Biochemist: Which surface of the target does this nanobody cover?

Structural biologist: A patch made mostly of beta strands, mixing aromatic, aliphatic and polar residues, on a ChsH2 C-terminal OB-fold domain-containing protein from Mycobacterium. The structures and binding outcomes are all computed, and none has been measured.

Biochemist: The target sequence is: MPSEFETELVAEGLFTWPSDEPQLIGSERDGVVSFPARPGDPTVLLHRRGKLWGFTTQEFRPPSPPYDGNDTADTFQPFAIGYVELDGQLFVQSRFTVSDPSQLRIGQEMELRIVPYTTRSDGTEVLTFAFAPVEGNSND

The starting nanobody is: EVQLVESGGGLVQAGESLRLSCAASGSISGFDPAGWYRQPPGKQREGVAAIMEDGNTNYAESVKGRFAISKANAKNTVYLQMNSLRPEDTAVYYCKVLRGIHAYWGQGTQVTVSS

In silico complex, binder last:
């Protein structure tokens, strides 16, 4: 009888949440930006937009562990994972919101989204981050 | 620290081929992703090709089927094979390697394709 959903984050301190404009939380020490944030280092908010550097696809359910999606080989949905260059900061490894690799091309503009990652057996929805292609107005 | 040096550029005629090399100093593992970018005259830098840690490759639409990126891990070298070159491929080509969270760029090599 699940009448409501609880929400958790995949990990604390990865991104600002709740927020109308979430941002990834990194660290900056000695001019070097890193992600995830390191305990004890000054934090910095990362850009919401960047450019797709490169990607690969996961066509079949990965070994579990470390994969912990709540699916089976028959219900697994392929996904893309790769790197987004956040100008002046760093490269972030991320899943992408599109699963069709033909909808991704290197250099395209990408924007941060907070998305469902999995649902636990008690109905708790776990949120993570991903990047999405920016539609319509890319001139780069 | 990683230092990248591109080579293999030059002047060629349309339809010819070139192979660019990007030699890396320091330790670059075969699992670091690598890529090539180019800056045509008077235009913004654009991505050309990338090779991921798992060996997957991505290409800009304008070069698919003509260019091939590869990596020789034992030589710490990334290659770009450029076939069927066209005048619009004229650009300075830059190698880029990701080491951890840091990107490293070479100084570039000029490729000029005459019609």
């Amino acid at each position: 009888m699940p009448s409501e959903f609880e929400t958790e984050l995949v990990a604390e301190g990865l991104f600002t949440w709740p927020s109308d404009e979430p941002q990834l939380i990194g660290s900056e020490r000695d001019g070097v930006v890193s992600f995830p944030a390191r305990p004890g280092d000054p934090t910095v908010l990362l850009h919401r937009r960047g450019k797709l550097w490169g990607f690969t696809t996961q066509e079949f359910r990965p070994p579990s562990p470390p994969y912990d999606g709540n699916d089976t080989a028959d219900t697994f949905q392929p996904f893309a994972i790769g790197y987004v260059e956040l100008d002046g900061q760093l490269f972030v490894q991320s899943r992408f919101t599109v699963s069709d690799p033909s909808q991704l091309r290197i250099g395209q503009e990408m924007e941060l989204r907070i998305v469902p990652y999995t649902t636990r057996s008690d109905g708790t929805e776990v949120l993570t981050f991903a990047f999405a292609p920016v539609e319509g107005n890319s001139n780069d | 620290e990683v230092q990248l040096v591109e080579s293999g550029g030059g002047l060629v005629q349309a339809g010819e081929s070139l192979r660019l090399s990007c030699a890396a100093s320091g330790s670059i593992s075969g699992f670091d992703p690598a890529g090539w970018y180019r800056q045509p005259p008077g235009k913004q830098r654009e991505g050309v090709a990338a090779i991921m840690e798992d060996g997957n490759t991505n290409y800009a639409e304008s070069v698919k089927g003509r260019f091939a990126i590869s990596k020789a891990n034992a030589k710490n070298t990334v290659y770009l094979q450029m076939n069927s070159l066209r005048p619009e491929d004229t650009a300075v080509y830059y190698c880029k390697v990701l080491r951890g969270i840091h990107a490293y760029w070479g100084q570039g090599t000029q490729v000029t394709v005459s019609s």

Numbering is sequential along each chain, with no antibody scheme. With tryptophan in place of Met52 in the binder's CDR2 and proline in place of Leu98 in CDR3, does it bind less or more avidly?

Structural biologist: Far less avidly, by prediction. Originally, Met52 rests against the target's Gly54, Phe55 and Tyr83, and Leu98 against its Tyr83 and Phe91. The mutant cannot be placed reliably, and this design alone cannot separate the two mutations.

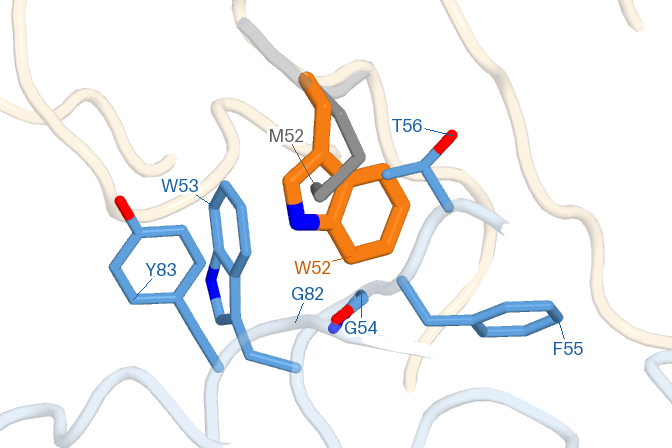
Tryptophan in place of Met52, overlaid on the earlier pose near target Gly54, Phe55 and Tyr83, with the old side chain gray, the new one orange and target residues blue. Only one of the repeated predictions is pictured each time, with dashes for its possible hydrogen bonds; the description keeps to bonds found in a majority of the models.

Biochemist: Could tryptophan in place of Met52, alone, cost the starting binder some grip?

Structural biologist: Yes, the predicted grip loosens greatly, again without a trustworthy pose. Methionine is slim and flexible, and I infer that a rigid indole fits poorly against this stretch of target strand.

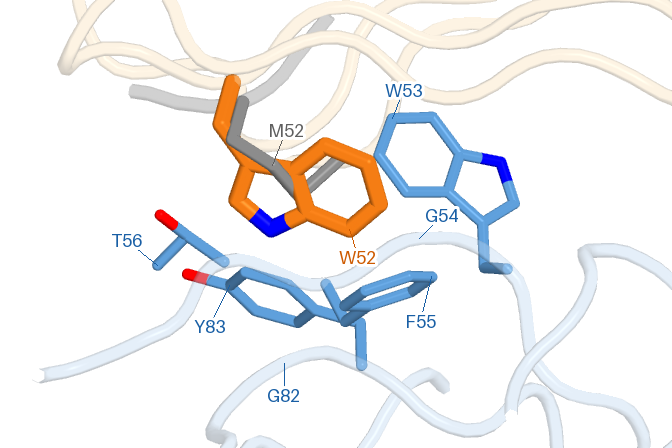
Tryptophan in place of Met52, overlaid on the earlier pose beside target Trp53 through Thr56 and Tyr83.

Biochemist: Gain, loss or no change from just proline in place of Leu98?

Structural biologist: A predicted gain, making this the best design so far. Proline keeps the contact with target Phe91 and trades target Tyr83 for Trp53, which the binder's Lys96 stops touching. Its compact ring suits aromatic faces and may also restrain CDR3.

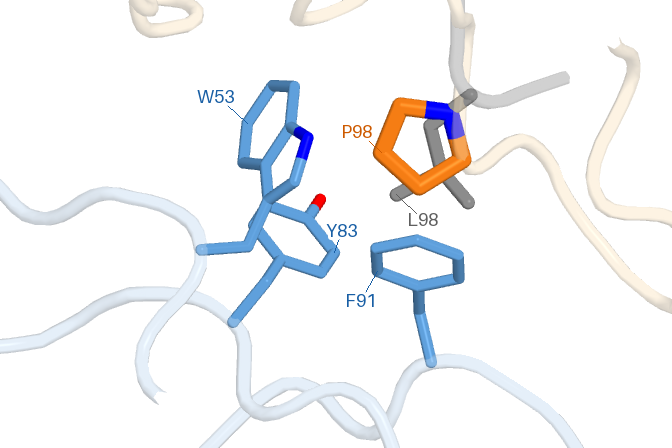
Proline in place of Leu98, with target Trp53, Tyr83 and Phe91.

Biochemist: Keeping that proline, is the target bound less tightly with asparagine in place of Ile101 and phenylalanine in place of Ala103?

Structural biologist: No, more tightly in the model, and both CDR3 mutations carry forward. Ile101 touches target Val32 and Ser34. Asparagine lies against target Ser34 and Leu90, hydrogen bonds to the backbone of target Phe35, and makes a backbone-to-backbone hydrogen bond with target Phe91. Ala103 meets only that Phe91, whereas phenylalanine also reaches target Trp53 and Glu85.

The binder's His102 gains a hydrogen bond to the target's Val33 backbone and contact with its Leu90. Meanwhile, binder Tyr37 and Met52 lose their packing against target Trp53, and Tyr37 loses a hydrogen bond to target Glu85. Neither mutation can be credited alone.

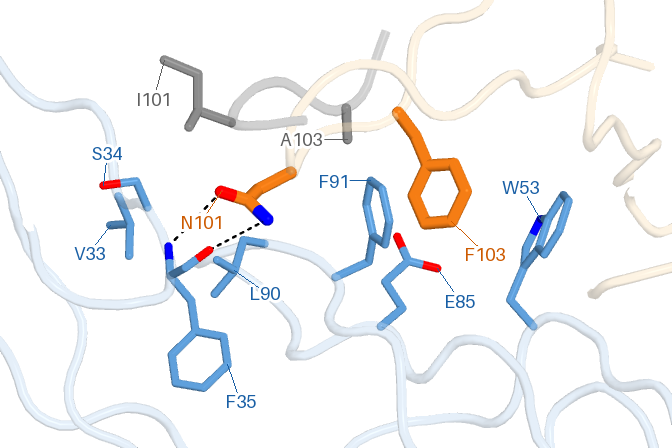
Asparagine in place of Ile101 and phenylalanine in place of Ala103, with target Phe35, Trp53, Glu85, Leu90 and Phe91.

Biochemist: True or false: with arginine in place of Pro98, the nanobody no longer binds as well as the best design so far.

Structural biologist: True, it is expected to bind less well. Arginine touches and hydrogen bonds to target Tyr83, but gives up proline's contacts with target Trp53 and Phe91. Binder Asn101 also loses its bonds to the target backbone, suggesting that proline helps position the loop. Proline stays.

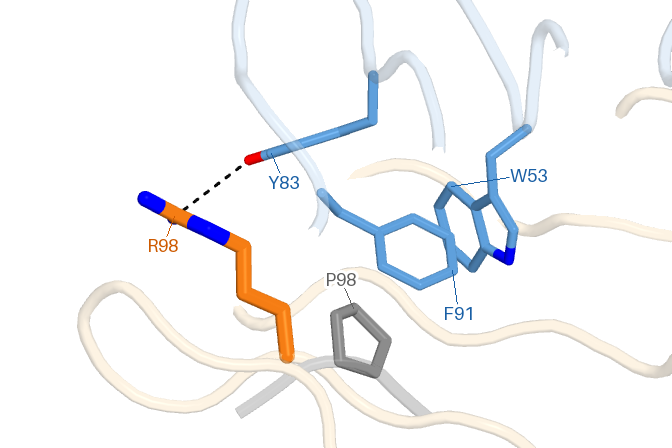
Arginine in place of Pro98, with target Trp53, Tyr83 and Phe91.

Biochemist: With threonine in place of Asn101, is the complex more or less stable?

Structural biologist: Much less stable, as modelled. Threonine retains only the contact with target Ser34, losing Leu90 and the backbone bonds to Phe35 and Phe91. The binder's neighboring His102 lets go too. A shorter, beta-branched side chain apparently cannot stand in for the amide, despite being polar.

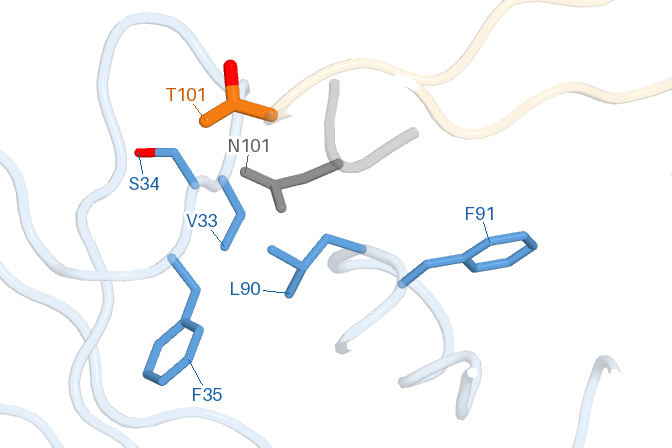
Threonine in place of Asn101, with target Ser34, Phe35, Leu90 and Phe91.

Biochemist: Does tryptophan in place of Pro33, in CDR1, make binding less or more avid?

Structural biologist: Far less avid, the prediction says. Proline nestles against target Trp53 and Tyr83. There may be no room for another large ring, though the mutant has no dependable pose to confirm that.

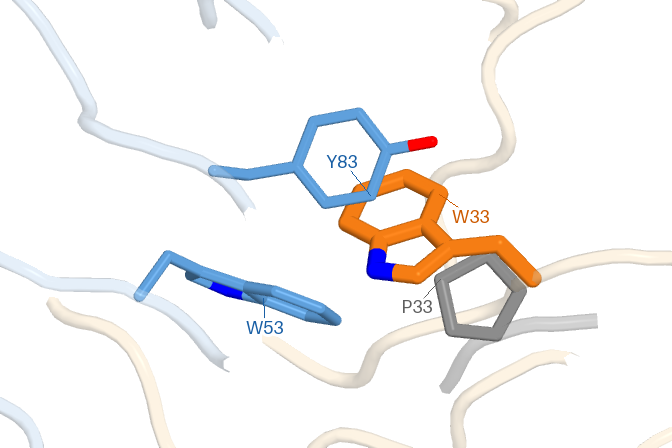
Tryptophan in place of Pro33, with target Trp53 and Tyr83.

Biochemist: Could methionine in place of Ala50, in CDR2, cost the binder some grip?

Structural biologist: No, the computed grip tightens, and this becomes the best design so far. Alanine touches only target Trp53, while methionine extends to Gly54 and Ile106 as well. Binder Tyr37 and Met52 also regain their packing against that tryptophan. The longer, pliable nonpolar chain probably fills space that alanine leaves empty.

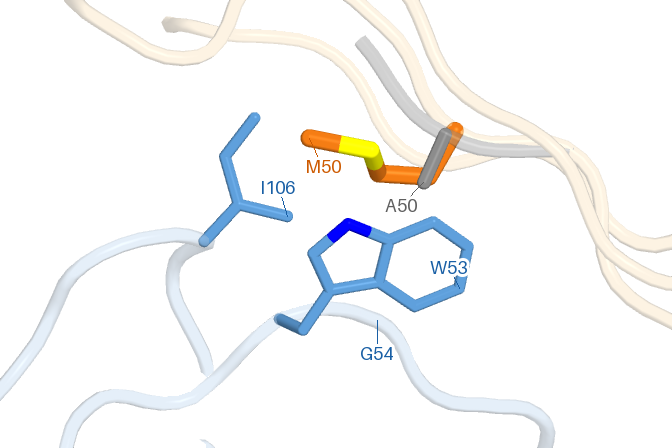
Methionine in place of Ala50, with target Trp53, Gly54 and Ile106.

Biochemist: On that background, gain, loss or no change from tryptophan in place of Met52 plus glutamine in place of His102?

Structural biologist: A large predicted loss. Beforehand, Met52 spans target Trp53 through Thr56 and Tyr83, while His102 bonds to the target's Val33 backbone and touches its Leu90. No reliable arrangement emerges for the double mutant, so contacts cannot apportion the loss.

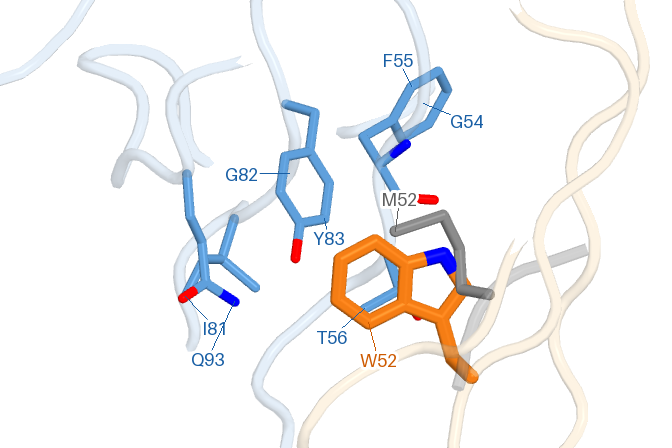
Tryptophan in place of Met52, with target Gly54, Phe55, Thr56 and Tyr83.

Biochemist: Is the target bound less tightly with only glutamine in place of His102?

Structural biologist: No, about equally tightly in the model. Glutamine keeps the backbone bond to target Val33 and exchanges contact with target Leu90 for a bond to the target's Gln89 backbone. Either polar side chain seems to serve, and histidine stays.

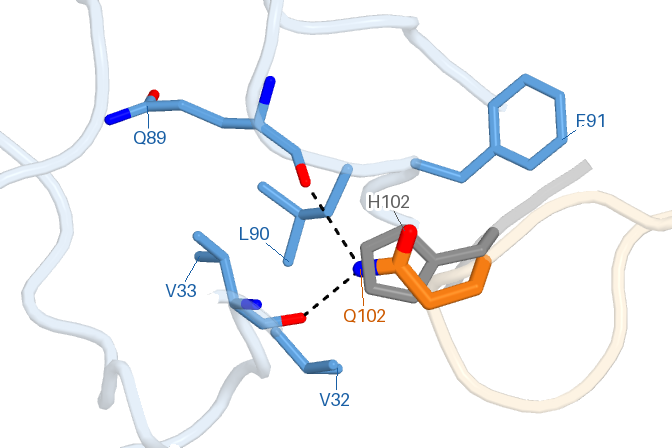
Glutamine in place of His102, with target Val33, Gln89 and Leu90.

Biochemist: True or false: with only tryptophan in place of Met52, the best design so far no longer binds as well.

Structural biologist: True, predicted binding is far weaker. Here tryptophan does find a pose, reaching target Gly82 and bonding to the target's Phe55 backbone, but leaving its Trp53. Binder Glu53 loses its hold on target Tyr83, and binder Asp54 its packing against target Thr56, although binder Asp32 and Asn56 gain hydrogen bonds. I suspect the bulk disturbs how CDR2 sits, and the new bonds do not compensate.

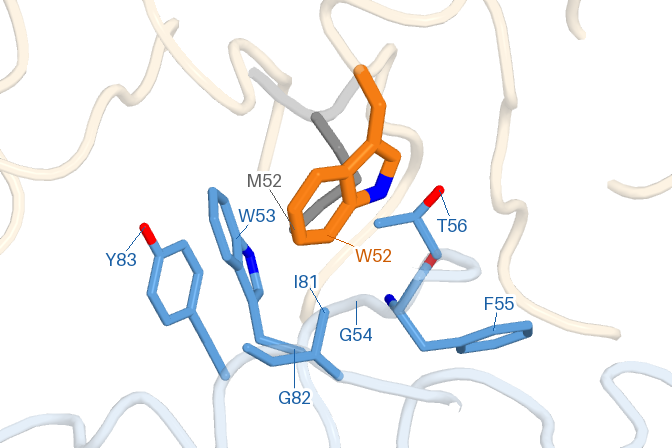
Tryptophan in place of Met52, with target Trp53, Phe55, Thr56, Gly82 and Tyr83.

Biochemist: With glutamate in place of Asp32, in CDR1, is the complex more or less stable?

Structural biologist: About equally stable, as computed. Neither residue makes a lasting contact with the target, and the charge is unchanged. Aspartate remains.

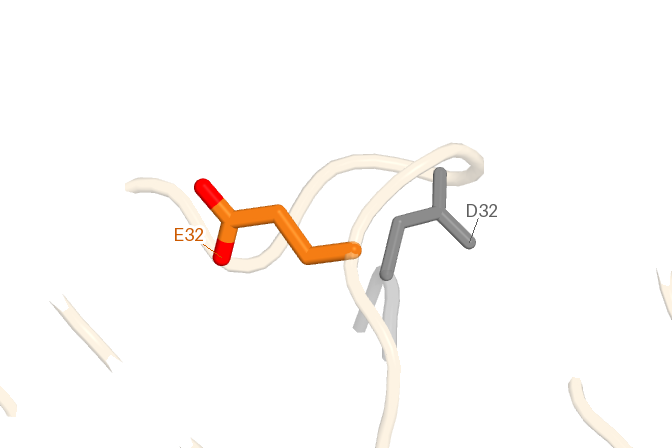
Glutamate in place of Asp32, with no target residue close enough to be drawn.

Biochemist: Does the design with isoleucine in place of Phe103 bind less or more avidly?

Structural biologist: Much less avidly, by prediction. Isoleucine touches target Phe91 but misses Trp53 and Glu85, and binder Asn101 loses its backbone bonds to target Phe35 and Phe91. The broad, flat ring may both bridge the target's aromatics and brace CDR3.

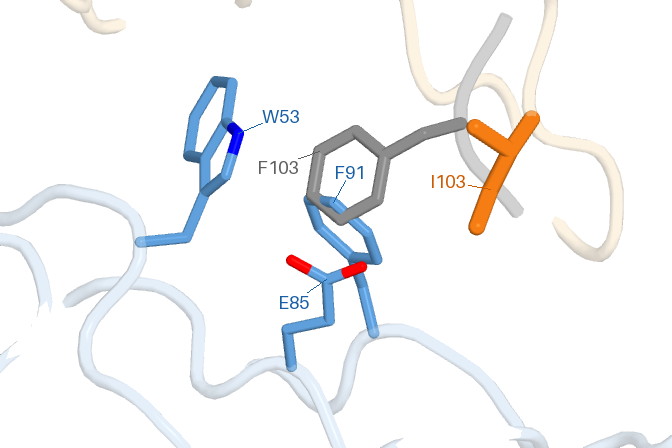
Isoleucine in place of Phe103, with target Trp53, Glu85 and Phe91.

Biochemist: Could isoleucine in place of Asn58, in CDR2, cost some grip?

Structural biologist: Yes, the modelled grip loosens sharply. Asparagine lies against target Phe55 and Ile106 and hydrogen bonds to the Phe55 backbone. An isoleucine side chain cannot supply that bond, which is a plausible cause, though the mutant's placement is uncertain.

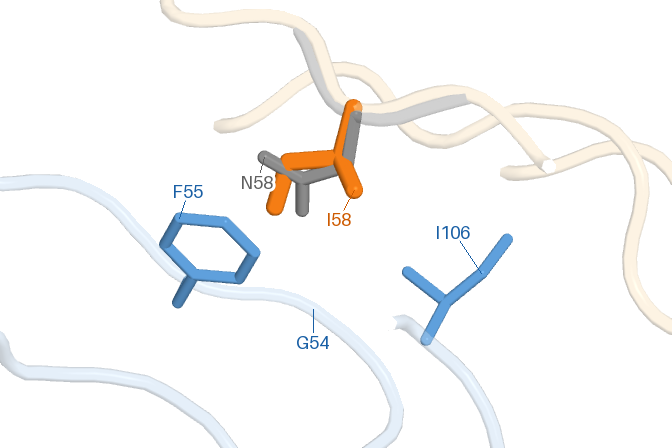
Isoleucine in place of Asn58, overlaid on the earlier pose near target Gly54, Phe55 and Ile106.

Biochemist: Gain, loss or no change from serine in place of Asn56?

Structural biologist: Essentially no predicted change, so asparagine stays. Both touch target Thr56. Serine gives up the bond to the target's Phe55 backbone but bonds to that threonine, apparently an even exchange.

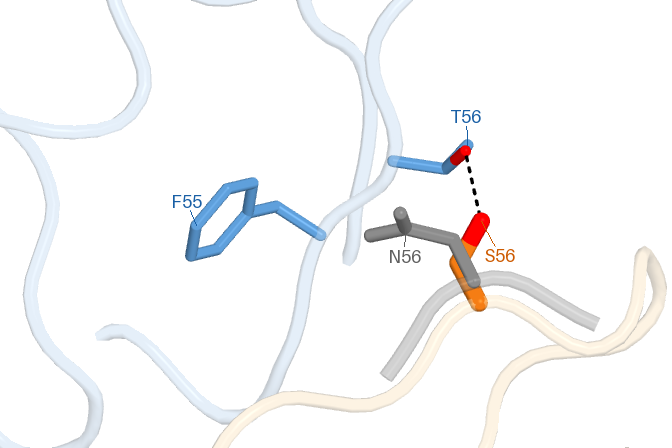
Serine in place of Asn56, with target Phe55 and Thr56.

Biochemist: Is the target bound less tightly with valine in place of Asn101?

Structural biologist: Yes, less tightly in the model. The backbone bonds to target Phe35 and Phe91 disappear, and valine only grazes target Val32, Val33, Gln89 and Leu90. Binder His102 loses its contacts as well. Like threonine, valine is beta-branched and lacks the amide this site seems to prefer.

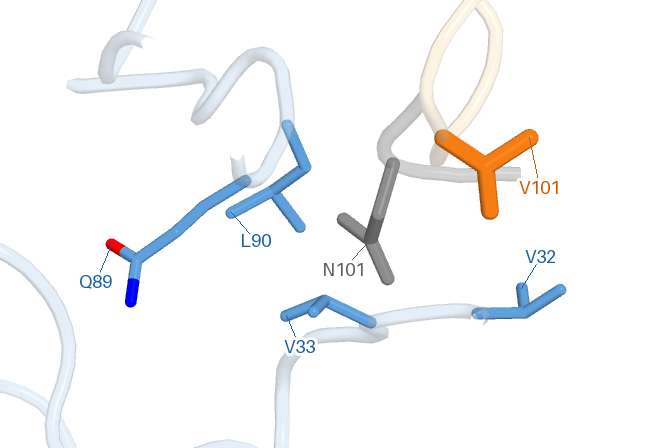
Valine in place of Asn101, with the old binder overlaid on the new pose near target Val32, Val33, Gln89 and Leu90.

Biochemist: True or false: with lysine in place of Asn58, the nanobody no longer binds as well.

Structural biologist: True, it is expected to bind far less well, and no credible pose emerges. Lysine can donate hydrogen bonds, but its length and charge may not suit the spot asparagine occupies beside target Phe55 and Ile106.

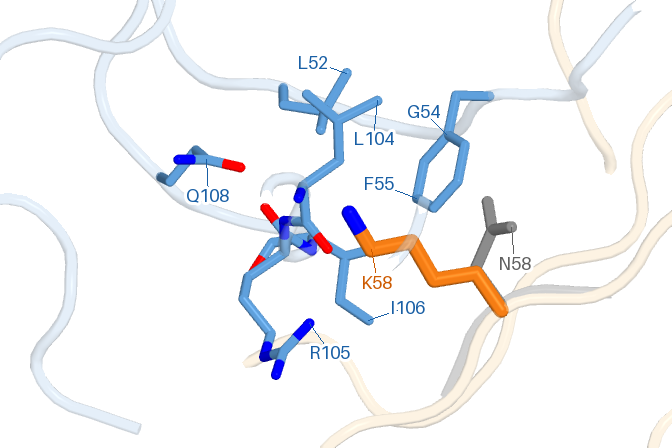
Lysine in place of Asn58, overlaid on the earlier pose near target Phe55, Arg105 and Ile106.

Biochemist: With aspartate in place of Pro33, is the complex more or less stable?

Structural biologist: About equally stable, by prediction, so proline stays. Aspartate keeps the contacts with target Trp53 and Tyr83 and adds a hydrogen bond to that tyrosine. Binder Glu53 loses its contacts with the same tyrosine, and binder Asn56 its bond to the target's Phe55 backbone, so the changes may cancel.

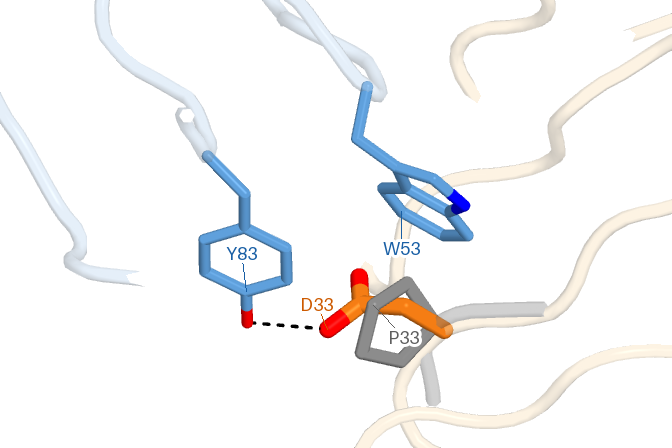
Aspartate in place of Pro33, with target Trp53 and Tyr83.

Biochemist: Which design is best overall?

Structural biologist: The one with methionine in place of Ala50, proline in place of Leu98, asparagine in place of Ile101 and phenylalanine in place of Ala103. It is predicted to bind far better than the starting nanobody, with moderate confidence in the modelled interface.

Its sequence is: EVQLVESGGGLVQAGESLRLSCAASGSISGFDPAGWYRQPPGKQREGVAMIMEDGNTNYAESVKGRFAISKANAKNTVYLQMNSLRPEDTAVYYCKVPRGNHFYWGQGTQVTVSS

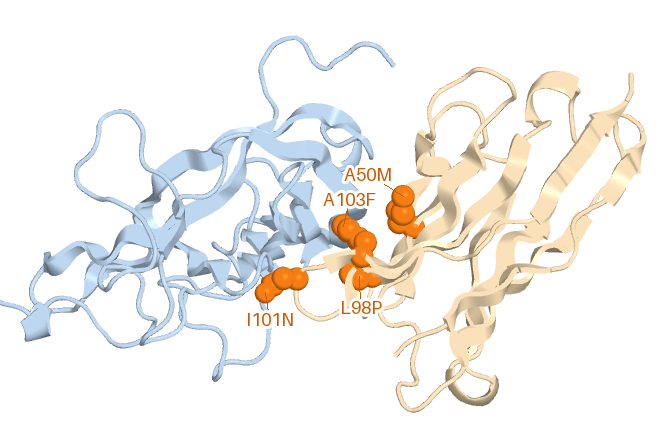
The whole final complex, with the target pale blue, the binder pale orange and side chains that differ from the start as orange spheres.

Biochemist: What does this target want from a binder?

Structural biologist: The predictions favor well-fitted nonpolar cover around the target's Trp53, Tyr83 and Phe91. On the binder, that means flexible methionines at 50 and 52, a compact proline at 98 and an aromatic phenylalanine at 103. They also favor hydrogen bonds to the target's backbone, from binder Asn58 to target Phe55 and from binder Asn101 to target Phe35 and Phe91. Binder Tyr37 bonds to target Trp53, and binder Lys96 forms a salt bridge with target Glu85, though no mutation tests either.

The modelled binder tolerates glutamate at 32, aspartate at 33, serine at 56 and glutamine at 102, without improving. The predictions argue against tryptophan at 33 or 52, isoleucine or lysine at 58, arginine at 98, threonine or valine at 101 and isoleucine at 103. They favor added contact that leaves the neighboring residues seated, particularly where CDR3 bonds to the target's backbone.